Reading a minibinder interface on D-aminoacyl-tRNA deacylase

The target is a D-aminoacyl-tRNA deacylase from Chloroflexota, an enzyme that removes D-amino acids mistakenly attached to tRNA. Its sequence, which may be one domain of the protein, is: MKALIQRVSQASVSVNKDIVGAIDQGLLVFLGISQNDTDKECEKIVRKILNLRVFPGPKGNFCESIIEINGSLLIVSQFTLYGDTSKGTRPGFSKAGDPEKANELYKKSIELFKQTGIKTETGKFGEHMDVNLNNDGPVTLILDTDI

The starting design is a minibinder of 94 residues: QSLDDLFWELARAFEEAEPSLPRNADGRVDIDSGRDPNDFQRRAADLVLRHADAMGLEDGDRVTLILPNGRAVHVDVRADPDDPDELEVRIRAQ

Predicted structure:
Amino acid sequence: MKALIQRVSQASVSVNKDIVGAIDQGLLVFLGISQNDTDKECEKIVRKILNLRVFPGPKGNFCESIIEINGSLLIVSQFTLYGDTSKGTRPGFSKAGDPEKANELYKKSIELFKQTGIKTETGKFGEHMDVNLNNDGPVTLILDTDI
Amino acid sequence: QSLDDLFWELARAFEEAEPSLPRNADGRVDIDSGRDPNDFQRRAADLVLRHADAMGLEDGDRVTLILPNGRAVHVDVRADPDDPDELEVRIRAQ
Repeated sequence: MKALIQRVSQASVSVNKDIVGAIDQGLLVFLGISQNDTDKECEKIVRKILNLRVFPGPKGNFCESIIEINGSLLIVSQFTLYGDTSKGTRPGFSKAGDPEKANELYKKSIELFKQTGIKTETGKFGEHMDVNLNNDGPVTLILDTDI
Repeated sequence: QSLDDLFWELARAFEEAEPSLPRNADGRVDIDSGRDPNDFQRRAADLVLRHADAMGLEDGDRVTLILPNGRAVHVDVRADPDDPDELEVRIRAQ
């Protein structure tokens, strides 16, 4: 499982010009599901994201978690994180999970985030999405549970 | 220190080390060509370890940091074989 994480001052997802998810300060997460992923990878990625201390604190702490700042998550499915361009300009996606499995684990990850009480907004799985964001930093990380 | 400082310090460390880094046959920087860590890899490992707590680094973790200069730093984390309560990191970059 791969998560591309951006610290944002705001982010939104639109489908057919309608906003389907929007946040202020928090993390935009692009989540890619691999063919070998299970609930175990969901649990690990969710735990890692919630524990990231990438926010400045009000008490002189330079690093606080998204929970500590009462921030928001915007979770967007992104199978293209498994894009392979090593053999040409046309990407291959043979390591990406099939759409049904990817949707199940995407929903599982959202459920795990919501169980903590954090504000969790989402895109629409399998739709063409317009994603708008302001990366605050910039701060961009990729978490990878593979291998 | 904030995690912002890590990203900018890594970018600076790369730029300062670039003139002395090994190059491959097409003249591009090849950070990963040696068996022993180069000066950039040592500086980068120290910088990453200072922020290990903030990133929640654990044995077996793999993290990629996308730097402001457009470079990627790949971090492989393991327990220190001489002190299992400590971490060590391996740095690769592109």

The site on the target includes a strand running from V139 to D144, a helix carrying R47 and K48, and loops containing L52, R53, V54, N61, F62 and C63. All structures here are predicted, and every change in binding is a computational model's assessment of them rather than a measurement.

In the starting design, the binder's first strand pairs with the target strand, with binder R62, T64 and I66 making backbone hydrogen bonds to target D144, I142 and T140. From the binder's first helix, L3 and F7 supply hydrophobic contacts and D4 forms a salt bridge with target R7. The end of its second helix meets target R53, and binder E58 and D61 face the basic helix. Mutations are always in the binder, and each mutant is built on and compared with the running best, initially the starting design.

The first mutant combines A54I and E58Q, and predicted affinity decreases sharply. Binder A54, in the second helix, had a backbone hydrogen bond to target R53 and rested against target C63, while loop residue E58 formed salt bridges with target R47 and K48. The mutant cannot be placed reliably on the target. A branched side chain in the helix or the loss of a negative charge could be responsible.

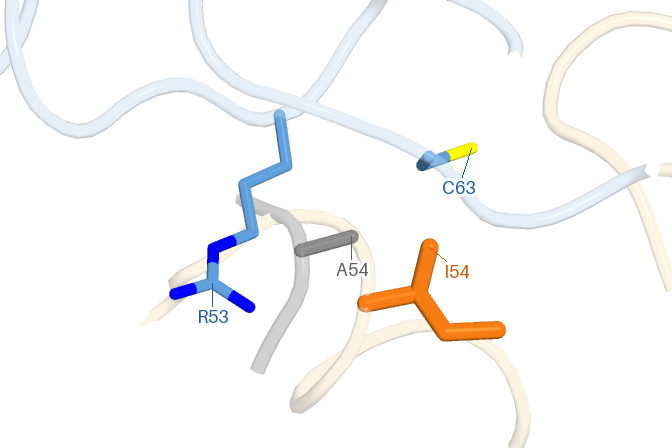
A54I is shown with target R53 and C63, with the old side chain gray, the new one orange and target residues blue. These views use one predicted model apiece and draw its polar contacts as dashes; a bond that most other predictions lack is treated as absent in the text.

With A54M and E86R, predicted affinity is essentially unchanged. Methionine keeps the backbone bond to target R53 but loses the C63 contact, and neighboring binder D53 gives up a hydrogen bond to R53. Binder position 86, in a loop, has no lasting target contact as either residue. Position 54 appears to have room for a long, flexible side chain. The starting design remains the running best.

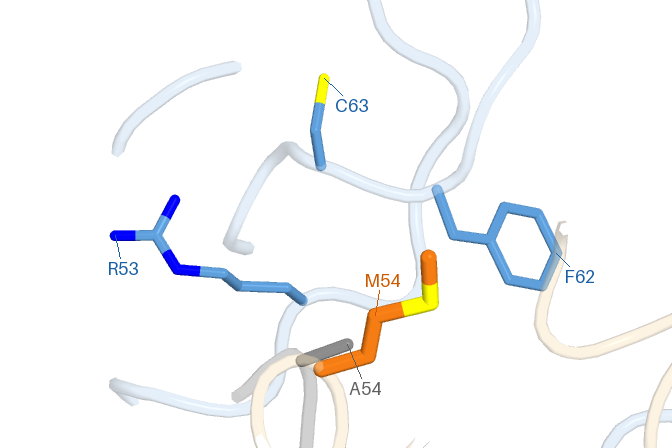
A54M is shown near target R53, F62 and C63.

Q1S leaves the calculation about where it was. The binder's first residue only grazes target F62 and C63 as glutamine, and N61 and C63 as serine, so it probably contributes little either way. The mutation is not kept.

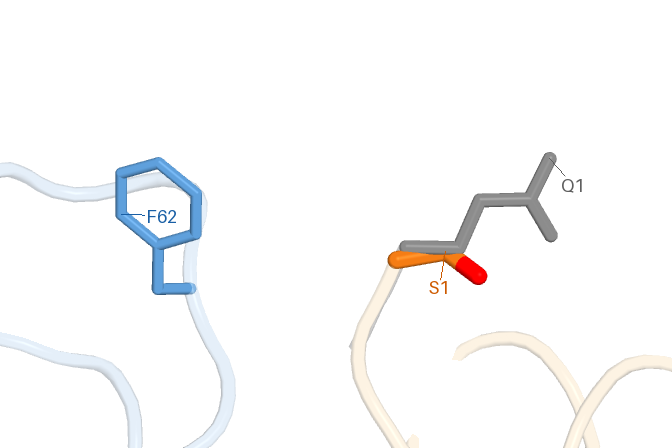
Q1S is shown beside target F62.

F7Y is strongly disfavored by the calculation. Binder F7, in the first helix, lies against target V139, T140 and L141. Tyrosine keeps the first two and adds a hydrogen bond to the T140 backbone, but the L141 contact goes, as does the salt bridge from binder D53 to target R53. A likely reading is that a hydroxyl fits poorly in this mostly nonpolar spot, even with a hydrogen-bonding partner.

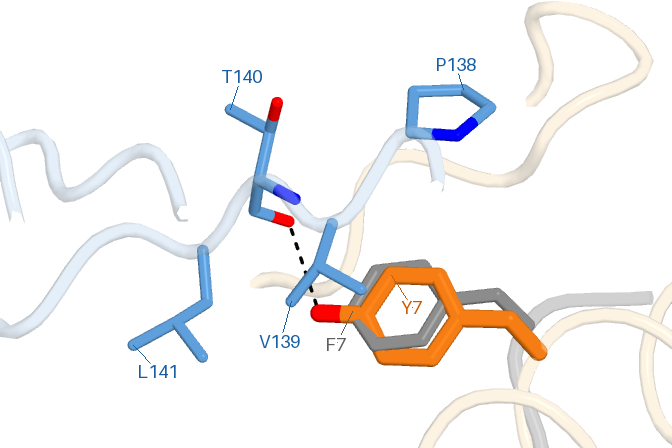
F7Y is shown with target P138, V139, T140 and L141.

The mutant carrying E58K and I66V is expected to be a much weaker binder. Lysine at 58 loses the salt bridges to target R47 and K48, as one would expect when like charges meet. Valine at 66 preserves both the strand pairing and the side-chain contact with target T140. Nearby, the backbone bond to target R53 passes from binder A54 to M55, and binder D53 loses its hold on R53. Charge reversal is the more plausible cause, although neither mutation is tested alone.

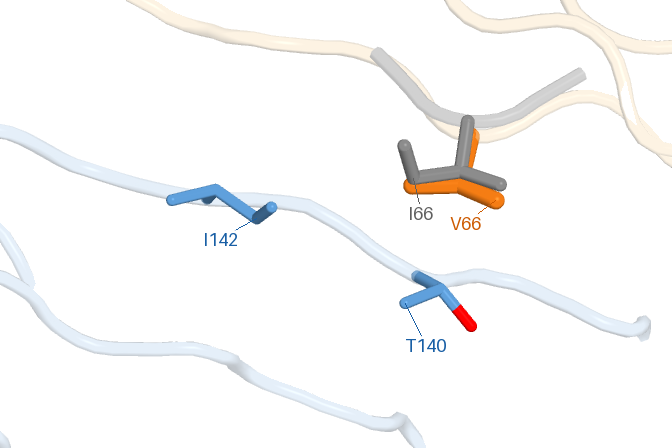
I66V is shown beside target T140 and I142.

M55L together with D76T increases predicted affinity, and this mutant becomes the running best. Binder position 55, in the second helix, only brushes target L52 and L141 before and after. Position 76, in the second strand, has no persistent target contact. Binder F7 even loses target L141, and binder D53 its salt bridge with target R53. The contacts do not explain this gain, and neither mutation can be given the credit.

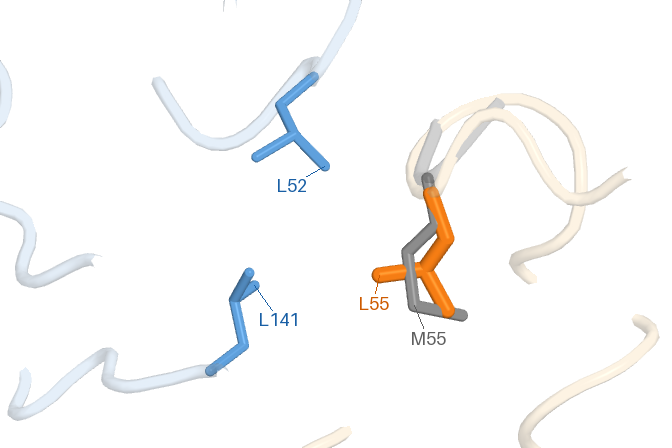
M55L is shown near target L52 and L141.

For D61Q, predicted affinity falls a long way. Binder D61, in the first strand, forms salt bridges with target K44 and K48. Glutamine still touches K48 and hydrogen bonds to it, but carries no charge. Because this mutation is made alone, it is good evidence that a neutral polar group is a poor substitute for the carboxylate beside these lysines.

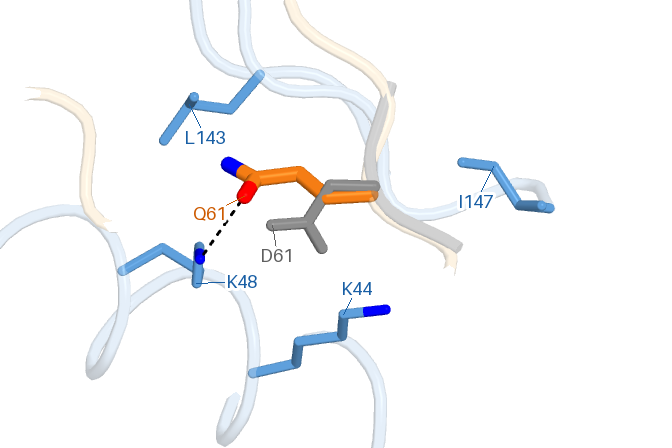
D61Q is shown with target K44, K48, L143 and I147.

The pair H51M and A54M is favored by the calculation and joins the running best. Binder position 51, in the second helix, stays out of steady contact with the target. M54 trades alanine's contacts with target R53 and C63 for one with target F62. Binder L55 now takes over the R53 backbone bond and settles against target L52, and binder L3 reaches target C63. Meanwhile binder G56 and E58 let go of target K48, and F7 of target T140. Closer nonpolar packing may be the benefit, but A54M made no difference in its earlier pairing, so it cannot be credited alone.

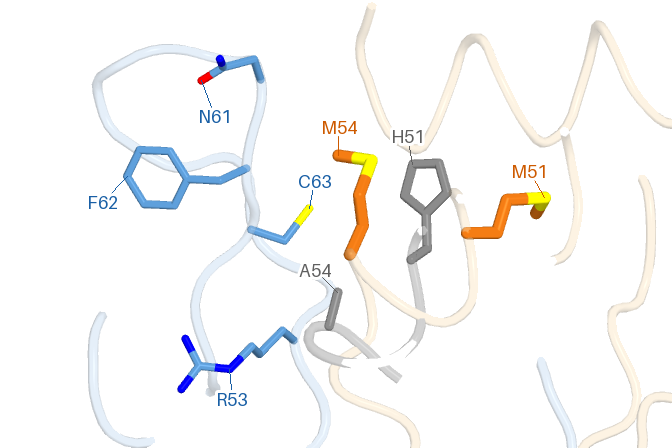
A54M and H51M are shown with target R53, N61, F62 and C63.

Combining L57K with D61T gives what is expected to be a far weaker binder. Binder L57, in the loop, lightly touched target L52, and D61 held a salt bridge to target K48. No dependable pose emerges for the mutant. Removing an acid and adding a base near a positive surface could both hurt, and the result agrees with D61Q.

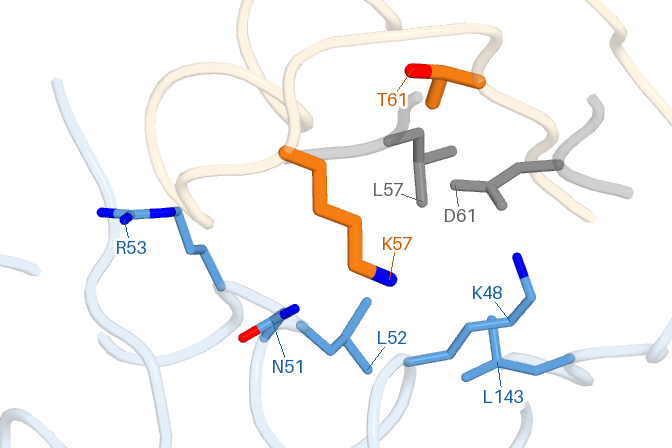
L57K and D61T are overlaid on the earlier design's pose, with target K48, N51, L52, R53 and L143.

D61P with T64F is heavily disfavored by the calculation. Binder T64 had paired with the backbone of target I142 and leaned on its side chain, but the mutant's placement is too uncertain to assign contacts. Proline removes the charge facing target K48 and may distort the strand, so this says little about phenylalanine at 64 itself.

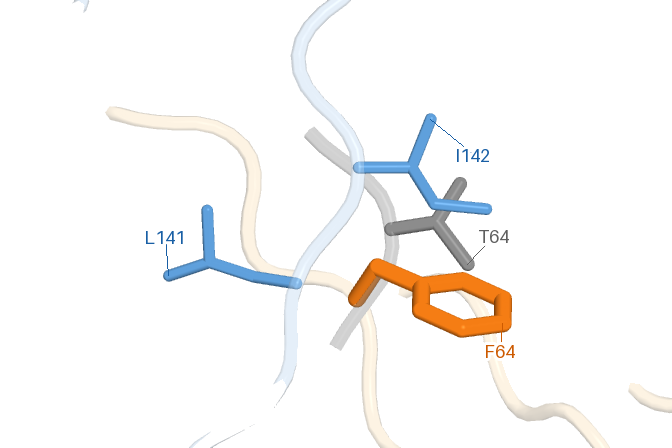
T64F is overlaid on the earlier design's pose, with target L141 and I142.

Predicted affinity decreases with L57I and I66M. Isoleucine at 57 loses the faint contact with target L52, while methionine at 66 keeps the backbone bond and side-chain contact with target T140. Methionine suits a strand less well than isoleucine does, which might matter, but these small contact changes leave the cause open.

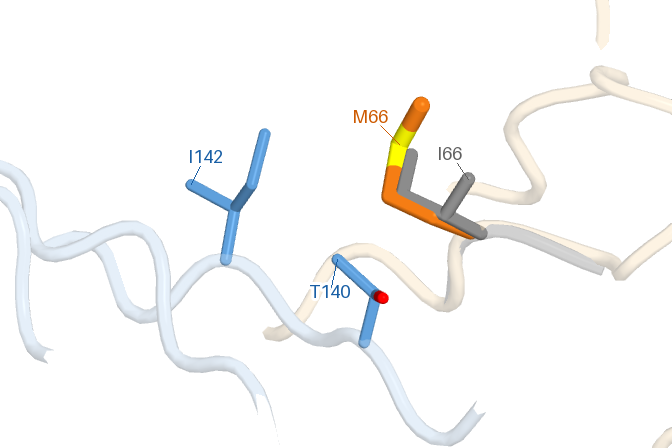
I66M is shown beside target T140 and I142.

The calculation strongly disfavors M54R with L55E. Binder M54 had rested on target F62, and L55 on target L52 and L141, with a backbone bond to R53. Neither charged replacement keeps a stable contact. The whole binder shifts, with its L3 moving from target C63 to F62 and V139, and its D4 meeting target G137. This nonpolar patch seems to accommodate charge poorly.

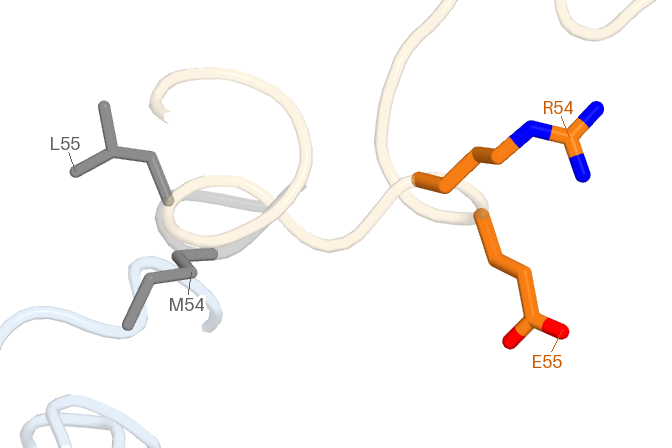
L55E and M54R are shown with the old binder overlaid on the new pose.

L55M, which restores the original residue, is expected to give a stronger binder and becomes the running best. Methionine keeps target L52 and the R53 backbone bond, and touches target V54 in place of L141. Binder W8 gains target P138 and binder M54 gains target N61, while binder R62 loses target D146. The flexible side chain may fit better now that positions 51 and 54 have changed. The earlier gain with M55L and D76T therefore need not have come from leucine.

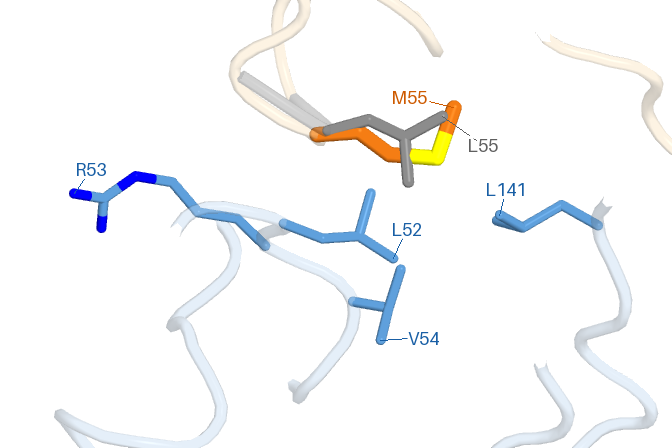
L55M is shown with target L52, R53, V54 and L141.

With M55G and D61Y, predicted affinity drops steeply. Glycine removes the side chain that lay against target L52 and V54, and tyrosine removes the charge paired with target K48. The model finds no convincing placement, and either loss could account for that.

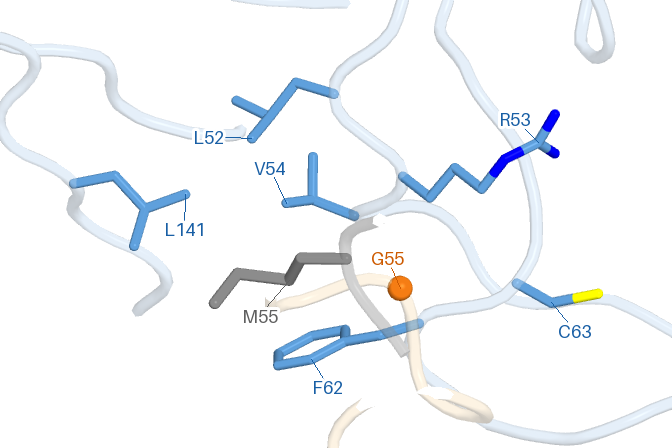
M55G is shown with target L52, R53, V54, F62, C63 and L141.

M55E on its own is expected to bind much more weakly. Glutamate holds none of methionine's contacts with target L52, R53 and V54. The binder shifts as it did with M54R and L55E, and binder W8 and M54 lose target P138 and N61. Glutamate at 55 is thus sufficient to displace the modelled pose, probably because a carboxylate is costly to bury among nonpolar side chains.

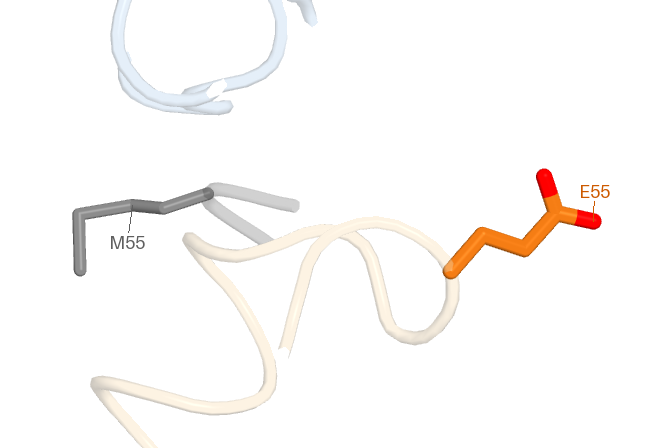
M55E is shown with the old binder overlaid on the new pose.

V63F with I66Y brings a large decrease in predicted affinity. Binder V63 had nestled against target L141 and L143, and I66 had paired with target T140. The mutant has no trustworthy pose. Aromatic rings may crowd the paired strands, though the two effects cannot be separated.

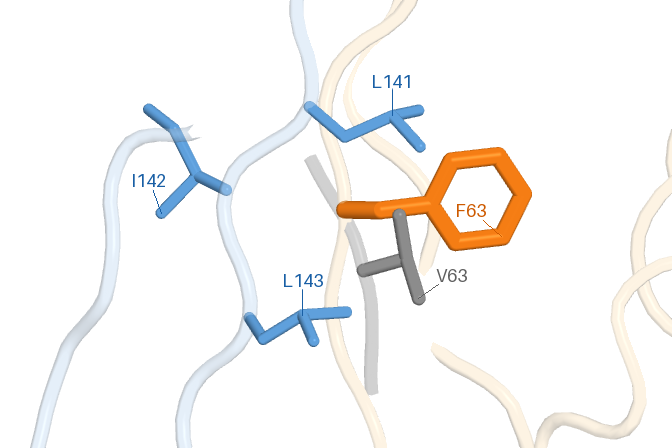
V63F is shown with target L141, I142 and L143.

The best design overall carries H51M, A54M and D76T, with position 55 back at methionine. Its interface is predicted with confidence, and it is expected to be a much stronger binder than the start. Its sequence is: QSLDDLFWELARAFEEAEPSLPRNADGRVDIDSGRDPNDFQRRAADLVLRMADMMGLEDGDRVTLILPNGRAVHVTVRADPDDPDELEVRIRAQ

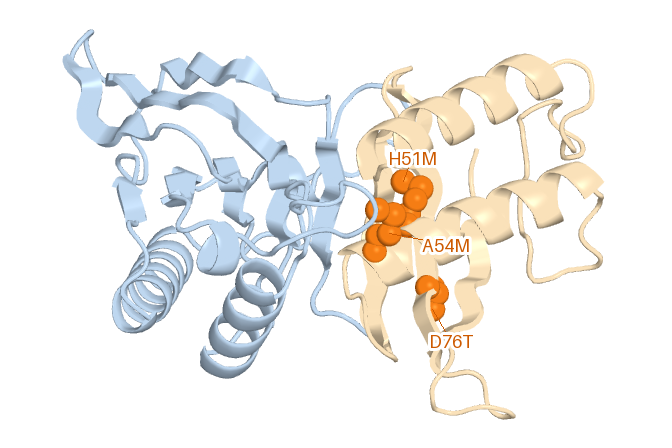
The final complex has the target in pale blue, the binder in pale orange and the side chains that differ from the start as orange spheres.

The predictions favor a binder that pairs with the target strand through the backbones of R62, T64 and I66, with compact V63 against target L141 and L143. They favor hydrophobic side chains around it: binder M55 against target L52 and V54, L3 against V54 and C63, F7 against V139, and W8 against P138. Methionine also suits binder position 54, beside target N61. Acidic residues belong opposite the target's basic ones, most clearly binder D61 at K48, with E58 at R47 on weaker evidence and the untested D4 at R7.

The clearest things to avoid, according to the predictions, are neutralizing binder D61, putting glutamate at 55 and adding a hydroxyl to F7. Aromatic residues in the pairing strand and positive charge at binder positions 57 and 58 also look unfavorable, although they appear only in combination with other mutations.